Interface edits to a nanobody against an XRE family transcriptional regulator

Target, an XRE family transcriptional regulator from Eubacteriales: MKAKYIGERITELRLKMEVSEYQMSYDLGHNKNYIRAITSGRSLPSVTGLFDIIDYFGLTPSEFFDTDYWNDMSEDL

Starting nanobody (VHH): QVQLVESGGGLVQAGGSLRLSCAASGSTISDKVTGWYRQAPGKQRELVAAIFRSGRINYADSVKGRFTLSRDNAKNTVYLQMNSLKPEDTAVYYCNVNRLFFYWGQGTQVTVSS

Backbone model:
């Protein structure tokens, strides 16, 4: 499921940056549970919210999605 | 590689104003999240303000309405205008840019006397 990718990719990148879900939520200007809700699968970010998250990591959208897991999903189609 | 140089700190009386500058080199800041954090003695570093690629600005609640973050892309520089300063604003202020890591400047001291 493509929505699951977003939560898992955020977790991967967040751990590399050594920032907590709470701190990342505040840095983005959201309530403390914002990132946890996305990474737990309870919610999705808006399109604008997703781009802010990608920018927070300092990535391009293509870099966020250029992973083996995402590319393997495309091949199943 | 990425270098961030803060300036504009100093001693000011409560109610006064300061303008901090952060000049970046080795990377363009217009396409990255850039802003300011601060750290008072014995406390954790906390967000003050950050500007996103879209131009959206996130302010900490404690500074909202008093501080203004701006970006000059031609000079590769961000500014923090601090008005109505309070003794609680006393801290070392750090410029920050994100690229898979948090990059920090050396910090500039702001001291607000009562």
């Amino acid at each position: 499921m493509k929505a699951k990718y977003i939560g898992e990719r955020i977790t991967e990148l967040r751990l590399k940056m050594e920032v907590s879900e709470y701190q990342m939520s505040y840095d983005l200007g959201h309530n403390k549970n914002y990132i946890r809700a996305i990474t737990s699968g309870r919610s999705l970010p808006s399109v604008t919210g997703l781009f802010d998250i990608i920018d927070y990591f300092g990535l391009t959208p293509s870099e966020f999605f250029d992973t083996d897991y995402w590319n393997d999903m495309s091949e199943d189609l | 590689q990425v270098q961030l140089v803060e300036s504009g700190g100093g001693l000011v009386q409560a109610g006064g104003s300061l303008r901090l500058s952060c000049a970046a080199s080795g990377s363009t800041i217009s396409d990255k999240v850039t802003g300011w954090y601060r750290q008072a003695p014995g406390k954790q570093r906390e967000l003050v303000a950050a500007i996103f690629r879209s131009g959206r600005i996130n302010y900490a609640d404690s500074v909202k309405g008093r501080f203004t973050l701006s970006r000059d892309n031609a000079k590769n520089t961000v500014y923090l205008q601090m008005n109505s300063l309070k003794p609680e604003d006393t801290a070392v202020y750090y410029c920050n840019v994100n690229r898979l890591f948090f990059y920090w400047g050396q910090g500039t001291q702001v001291t607000v006397s009562s």

The site was mostly helical. It combined the target's acidic D27, D52 and D55 with nonpolar surface from M17, V19, L28, Y56 and L59, and offered exposed backbone at Y26 to L28 and Y56 to G58. The nanobody met it with all three CDRs and framework Y37. All structures and binding outcomes here were computed, and none was measured. Numbering runs sequentially along each chain, without an antibody scheme. Edits were always to the binder, and the parent is the best design at each point.

The first variant, F52N/S54N, altered CDR2, where F52 lay against target L28 and D52 and S54 grazed D52. It scored far below the parent, and no reliable pose emerged. Losing the aromatic ring was a plausible cause, though the edits were not tested separately.

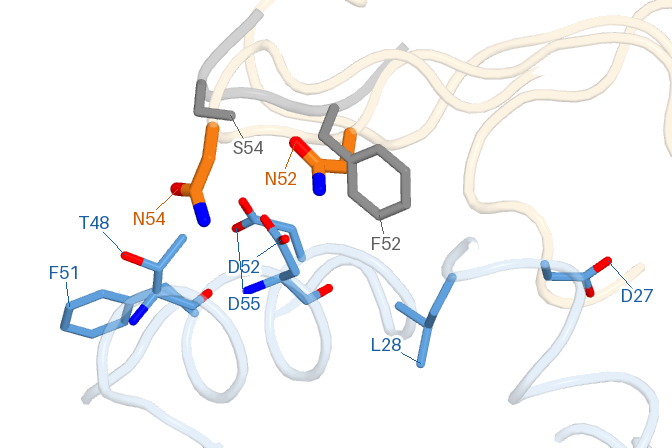
F52N/S54N is overlaid on the parent's pose near target L28 and D52, with old side chains gray, new ones orange and target residues blue. Here and below, any dashes link polar atoms that lie close in one sampled model; some don't hold up in repeat predictions, and the text doesn't count them.

R53Y/L100V replaced R53, which rested on target D55, and CDR3's L100, which touched target L59 and shared a backbone hydrogen bond with F57. Predicted affinity fell sharply. The model could not place this binder with confidence, so there were no contacts to explain the fall.

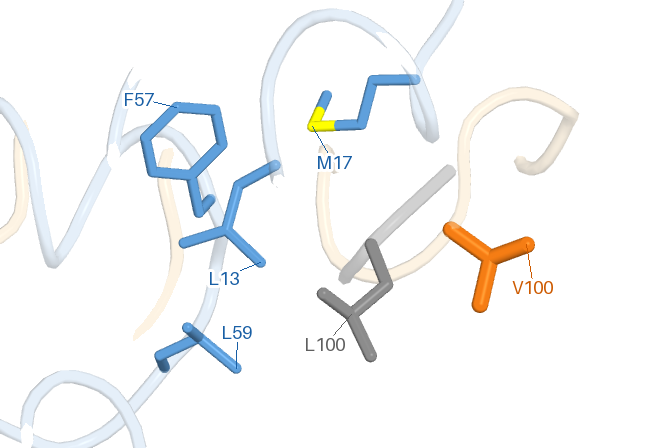
L100V is overlaid on the parent's pose beside target F57 and L59.

F52E/R53N changed the neighbours that covered target L28, D52 and D55. By the model, this variant was far less likely to bind. Its pose was uncertain, but adding a negative charge and removing a positive one probably suited the acidic patch poorly.

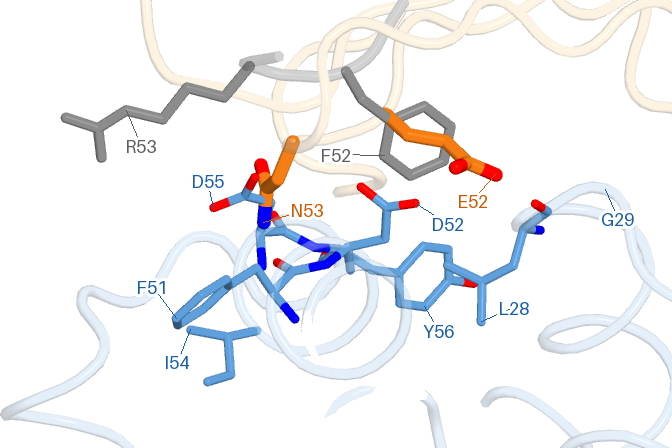
F52E/R53N is superimposed on the parent's pose near target L28, D52 and D55.

F52L/F102L exchanged two rings for leucines, one on target L28 and D52, the other, in CDR3, on target M17, V19 and Y56. It scored far below the parent and had no dependable pose. Hydrophobic character alone was apparently insufficient at one or both positions.

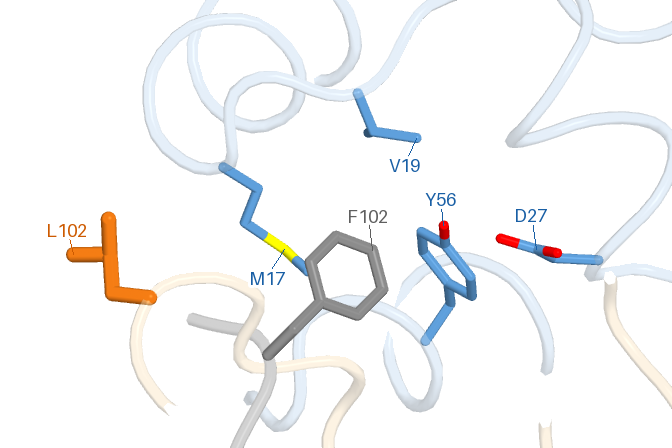
F102L is overlaid on the parent's pose by target M17, V19 and Y56.

K32L/R53P changed a CDR1 lysine with no steady target contact and the arginine on target D55. Predicted affinity rose, and this became the parent. L32 grazed target G58 and P53 still rested on D55, while binder V33 lost contact with target Y56. These small changes did not explain the gain, although proline may have stiffened CDR2 in a useful shape.

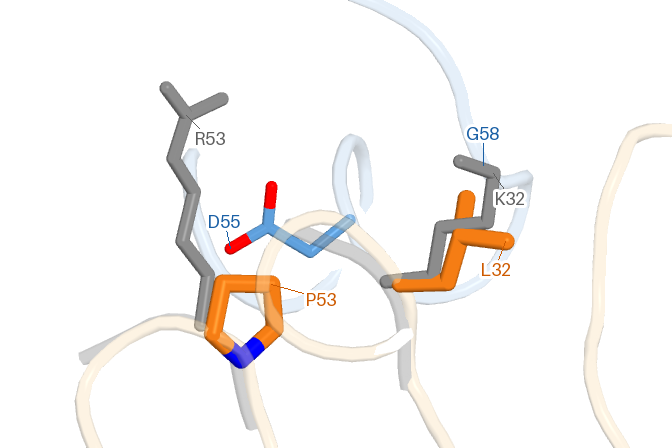
K32L/R53P is shown with target D55 and G58.

F52V/L100A shortened the side chain on target L28 and D52 and the one on target L59. The variant was much less likely to bind, by the model, and its placement was unresolved. Reduced packing in either loop could have been responsible.

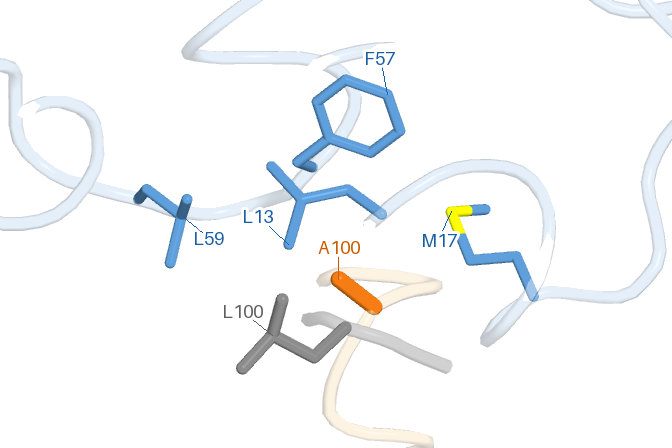
L100A is shown near target M17, F57 and L59.

L100E/F101V edited the leucine beside target F57 and L59 and a phenylalanine that only brushed target M17. The modelled interface improved, and both edits were carried forward. E100 kept the backbone bond and the L59 contact and added a salt bridge to target K16, while V101 lightly touched K16 and M17. The new charge pair may have outweighed losses at binder R99, which gave up its hydrogen bond and packing with target G58 and its salt bridge to E63.

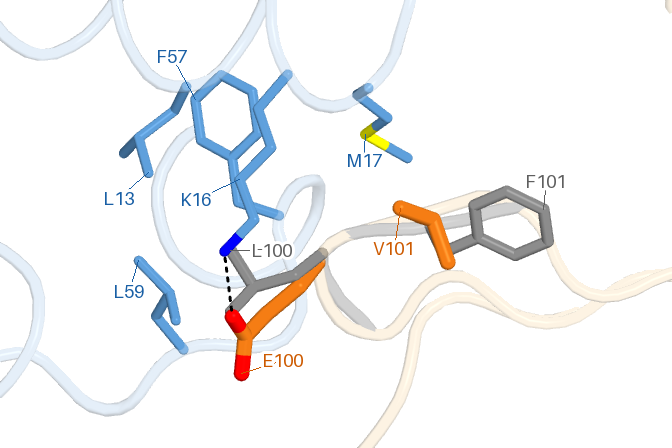
L100E/F101V is shown with target K16, M17, F57 and L59.

V33Y/F102R replaced the CDR1 valine on target D55 and the phenylalanine on target M17 and V19. It scored above the parent and took its place. Y33 lay against target D27 and Y56 and hydrogen-bonded to the D27 backbone. R102 still covered target M17 and formed a salt bridge with D27. Both edits thus engaged the same aspartate, and either could have supplied the gain.

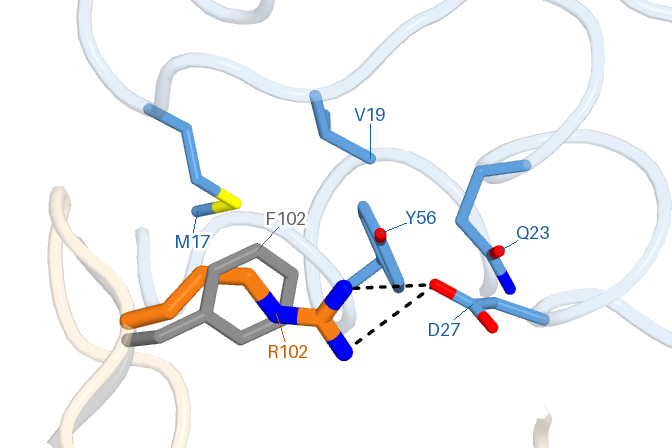
F102R is shown among target M17, V19, D27 and Y56.

P53H/R56Y changed the proline on target D55 and the CDR2 arginine that bonded to the target's L28 backbone and paired with D52. Predicted affinity fell. H53 stayed on D55 and the new tyrosine kept the backbone bond, but the salt bridge disappeared, as did binder Y33's hydrogen bond. A neutral ring was probably a poorer partner for the aspartate.

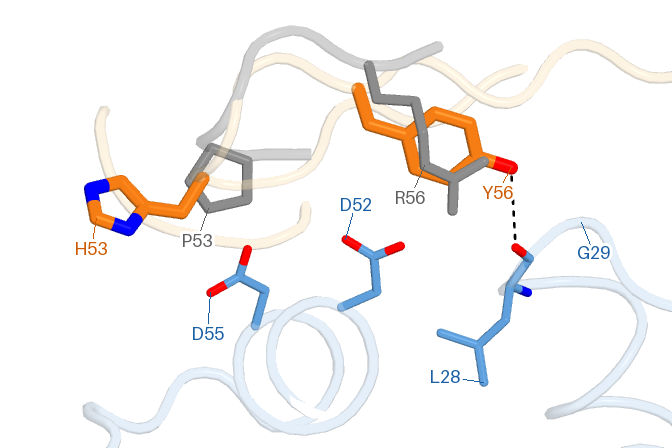
P53H/R56Y is shown beside target L28, D52 and D55.

N58Y/R102F replaced the CDR2 asparagine bonded to the backbone of target Y26 and D27, and the arginine on target M17 and D27. The variant scored far below the parent, with no trustworthy pose. Earlier parents had accommodated F102, so suspicion fell mainly on the bulky tyrosine at position 58.

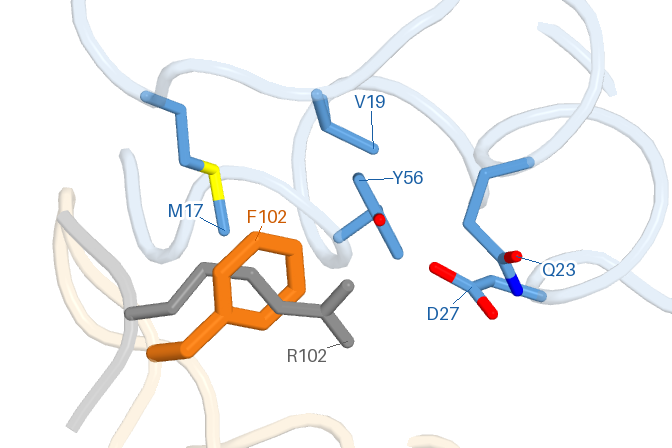
R102F is shown near target M17, V19 and D27.

E100A/R102Y changed the residues paired with target K16 and D27, respectively. The modelled interface deteriorated. A100 retained only the backbone bond to target F57, while Y102 covered target M17 and V19 and hydrogen-bonded to Y56. The tyrosine's contacts apparently did not offset the loss of the salt bridges and the packing against target L59.

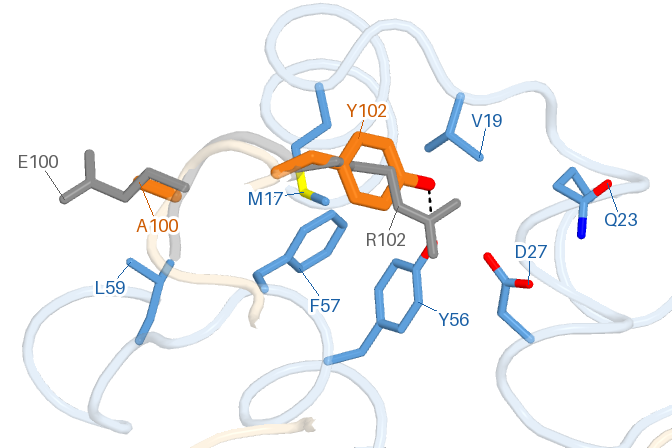
E100A/R102Y is shown with target M17, V19, Y56, F57 and L59.

R99K/R102L altered an arginine that now only skimmed target F57 and G58, and the one on target M17 and D27. Predicted affinity was essentially unchanged, and the parent stayed. K99 remained peripheral, and L102 lay on target M17 and V19 without a salt bridge. This suggested that nonpolar packing could substitute for the charge pair at position 102.

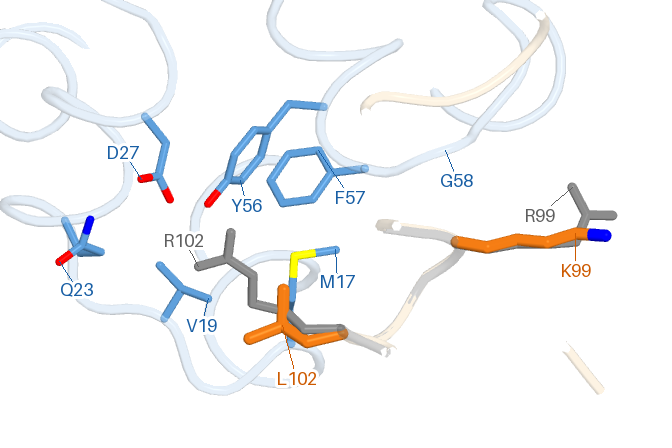
R99K/R102L is shown by target M17, V19, D27, F57 and G58.

N58K/N98L replaced two asparagines that bonded to target backbone, N58 at Y26 and D27, and CDR3's N98 at Y56. N98 also touched target M17. Predicted affinity fell steeply. In a shifted pose, K58 reached the target's L28 backbone and D52, and L98 sat on M17, V19 and Y56. Binder Y37 and F52 gained contacts, but R56 lost its backbone bond and E100 lost its links to target K16 and F57. The asparagines may have held the binder in register.

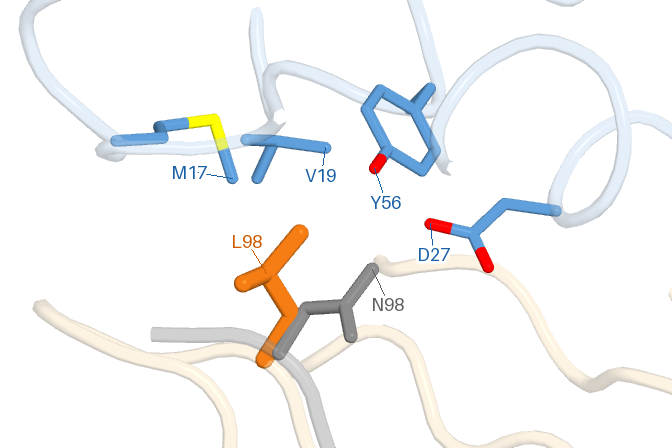
N98L is shown near target M17, V19 and Y56, with the parent overlaid on the new pose.

F52R/P53M changed the ring on target L28 and D52 and the proline on target D55. By the model, binding became far less likely. R52 touched target L28, bonded to its backbone and paired with D52, and M53 rested on D55. However, binder R56 lost its own bond to L28, and E100 parted from target K16. The new arginine may have competed with R56 for the same partners.

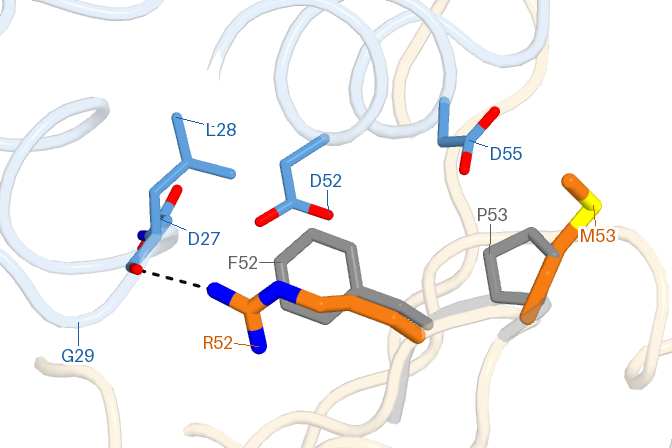
F52R/P53M is shown with target L28, D52 and D55.

Y33M/E100S edited the tyrosine on target D27 and Y56 and the glutamate contacting target K16, F57 and L59. It scored below the parent. M33 preserved the packing without the hydrogen bond, S100 kept only the backbone bond, and binder L47 gained contact with target D27. The lost polar side-chain interactions probably contributed.

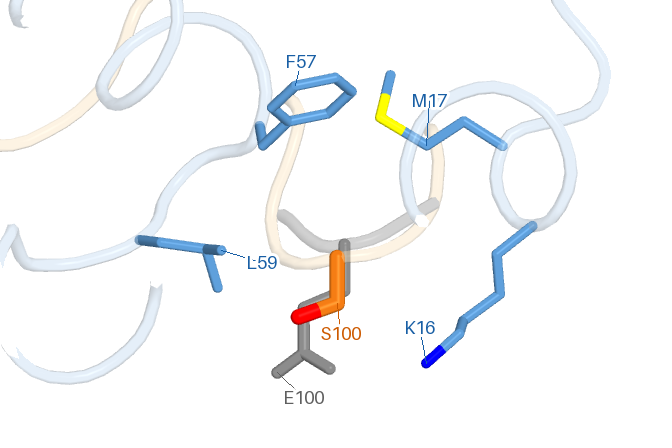
E100S is shown beside target K16, F57 and L59.

Y33L/R99Y changed the same tyrosine on target D27 and Y56, along with the arginine grazing target F57 and G58. The modelled interface deteriorated greatly. L33 reached only target Y56, Y99 stayed marginal, and binder E100 lost its salt bridge. Both the retreat from D27 and a disturbance of CDR3 were plausible causes.

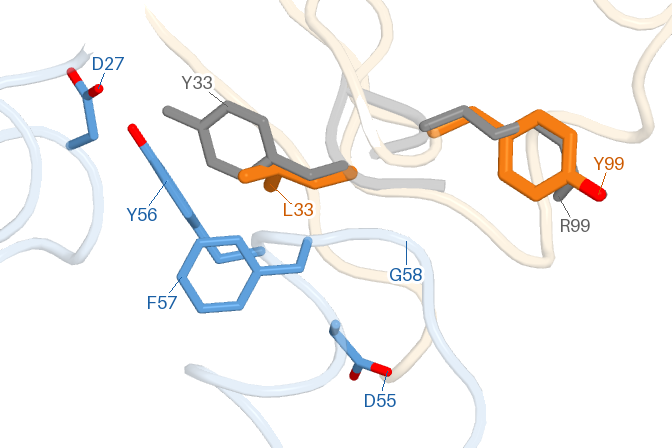
Y33L/R99Y is shown near target D27, Y56, F57 and G58.

Y33N/R56D replaced the tyrosine on target D27 and Y56 and the arginine holding target L28 and D52. Predicted affinity dropped far below the parent's. N33 touched only target Y56 and D56 had no lasting contact, although binder R99 regained its bond to the target's G58 backbone. Repulsion between the new aspartate and target D52 probably compounded the loss of the tyrosine's reach.

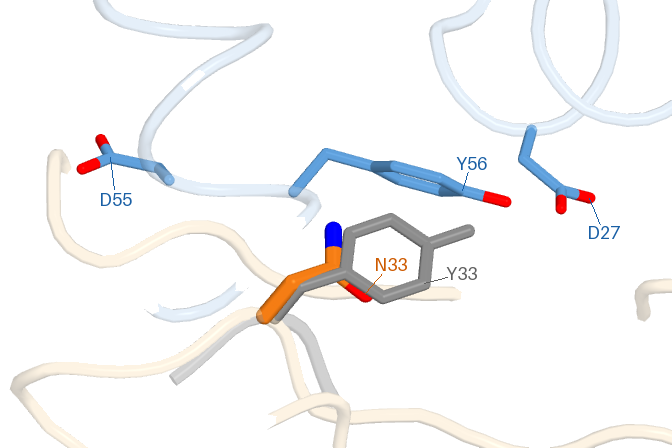
Y33N is shown with target D27, D55 and Y56.

The best design carried K32L/V33Y/R53P/L100E/F101V/F102R and scored far above the start, with a confidently predicted interface. Its sequence was: QVQLVESGGGLVQAGGSLRLSCAASGSTISDLYTGWYRQAPGKQRELVAAIFPSGRINYADSVKGRFTLSRDNAKNTVYLQMNSLKPEDTAVYYCNVNREVRYWGQGTQVTVSS

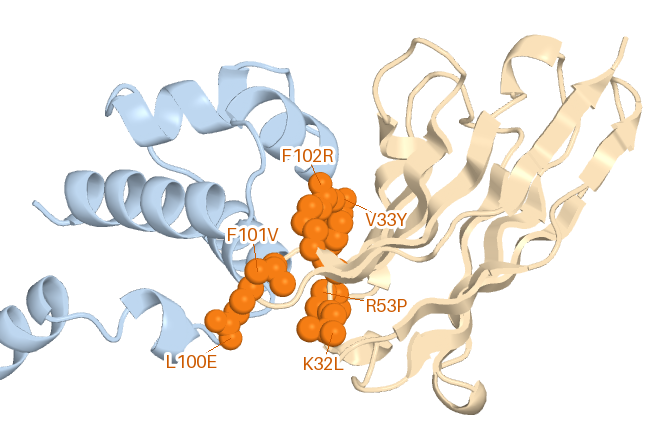
The final complex is shown with the target pale blue, the binder pale orange and the side chains that differ from the start as orange spheres.

The predictions favored a binder that paired with the target's charges while holding its exposed backbone. In CDR2, that meant phenylalanine at 52 against target L28, arginine at 56 for target D52, and a compact asparagine at 58 for the Y26 and D27 backbone, with proline at 53 over target D55. Tyrosine at 33 had the length and hydroxyl to engage target D27, alongside the unedited framework Y37. In CDR3, the favored residues were asparagine at 98 for the target's Y56 backbone and glutamate at 100, long enough to lie on target L59 and pair with K16. Position 102 seemed more permissive, covering target M17 with either arginine or leucine, while 32, 99 and 101 ended up at the margins.

The predictions disfavored every variant that replaced F52, shortened Y33 or E100, removed the charge of R56, enlarged N58 or N98, or put an acid beside target D52. Added contacts did not help when established backbone bonds were lost with them. Because all edits came in pairs, these preferences for individual positions remain inferences.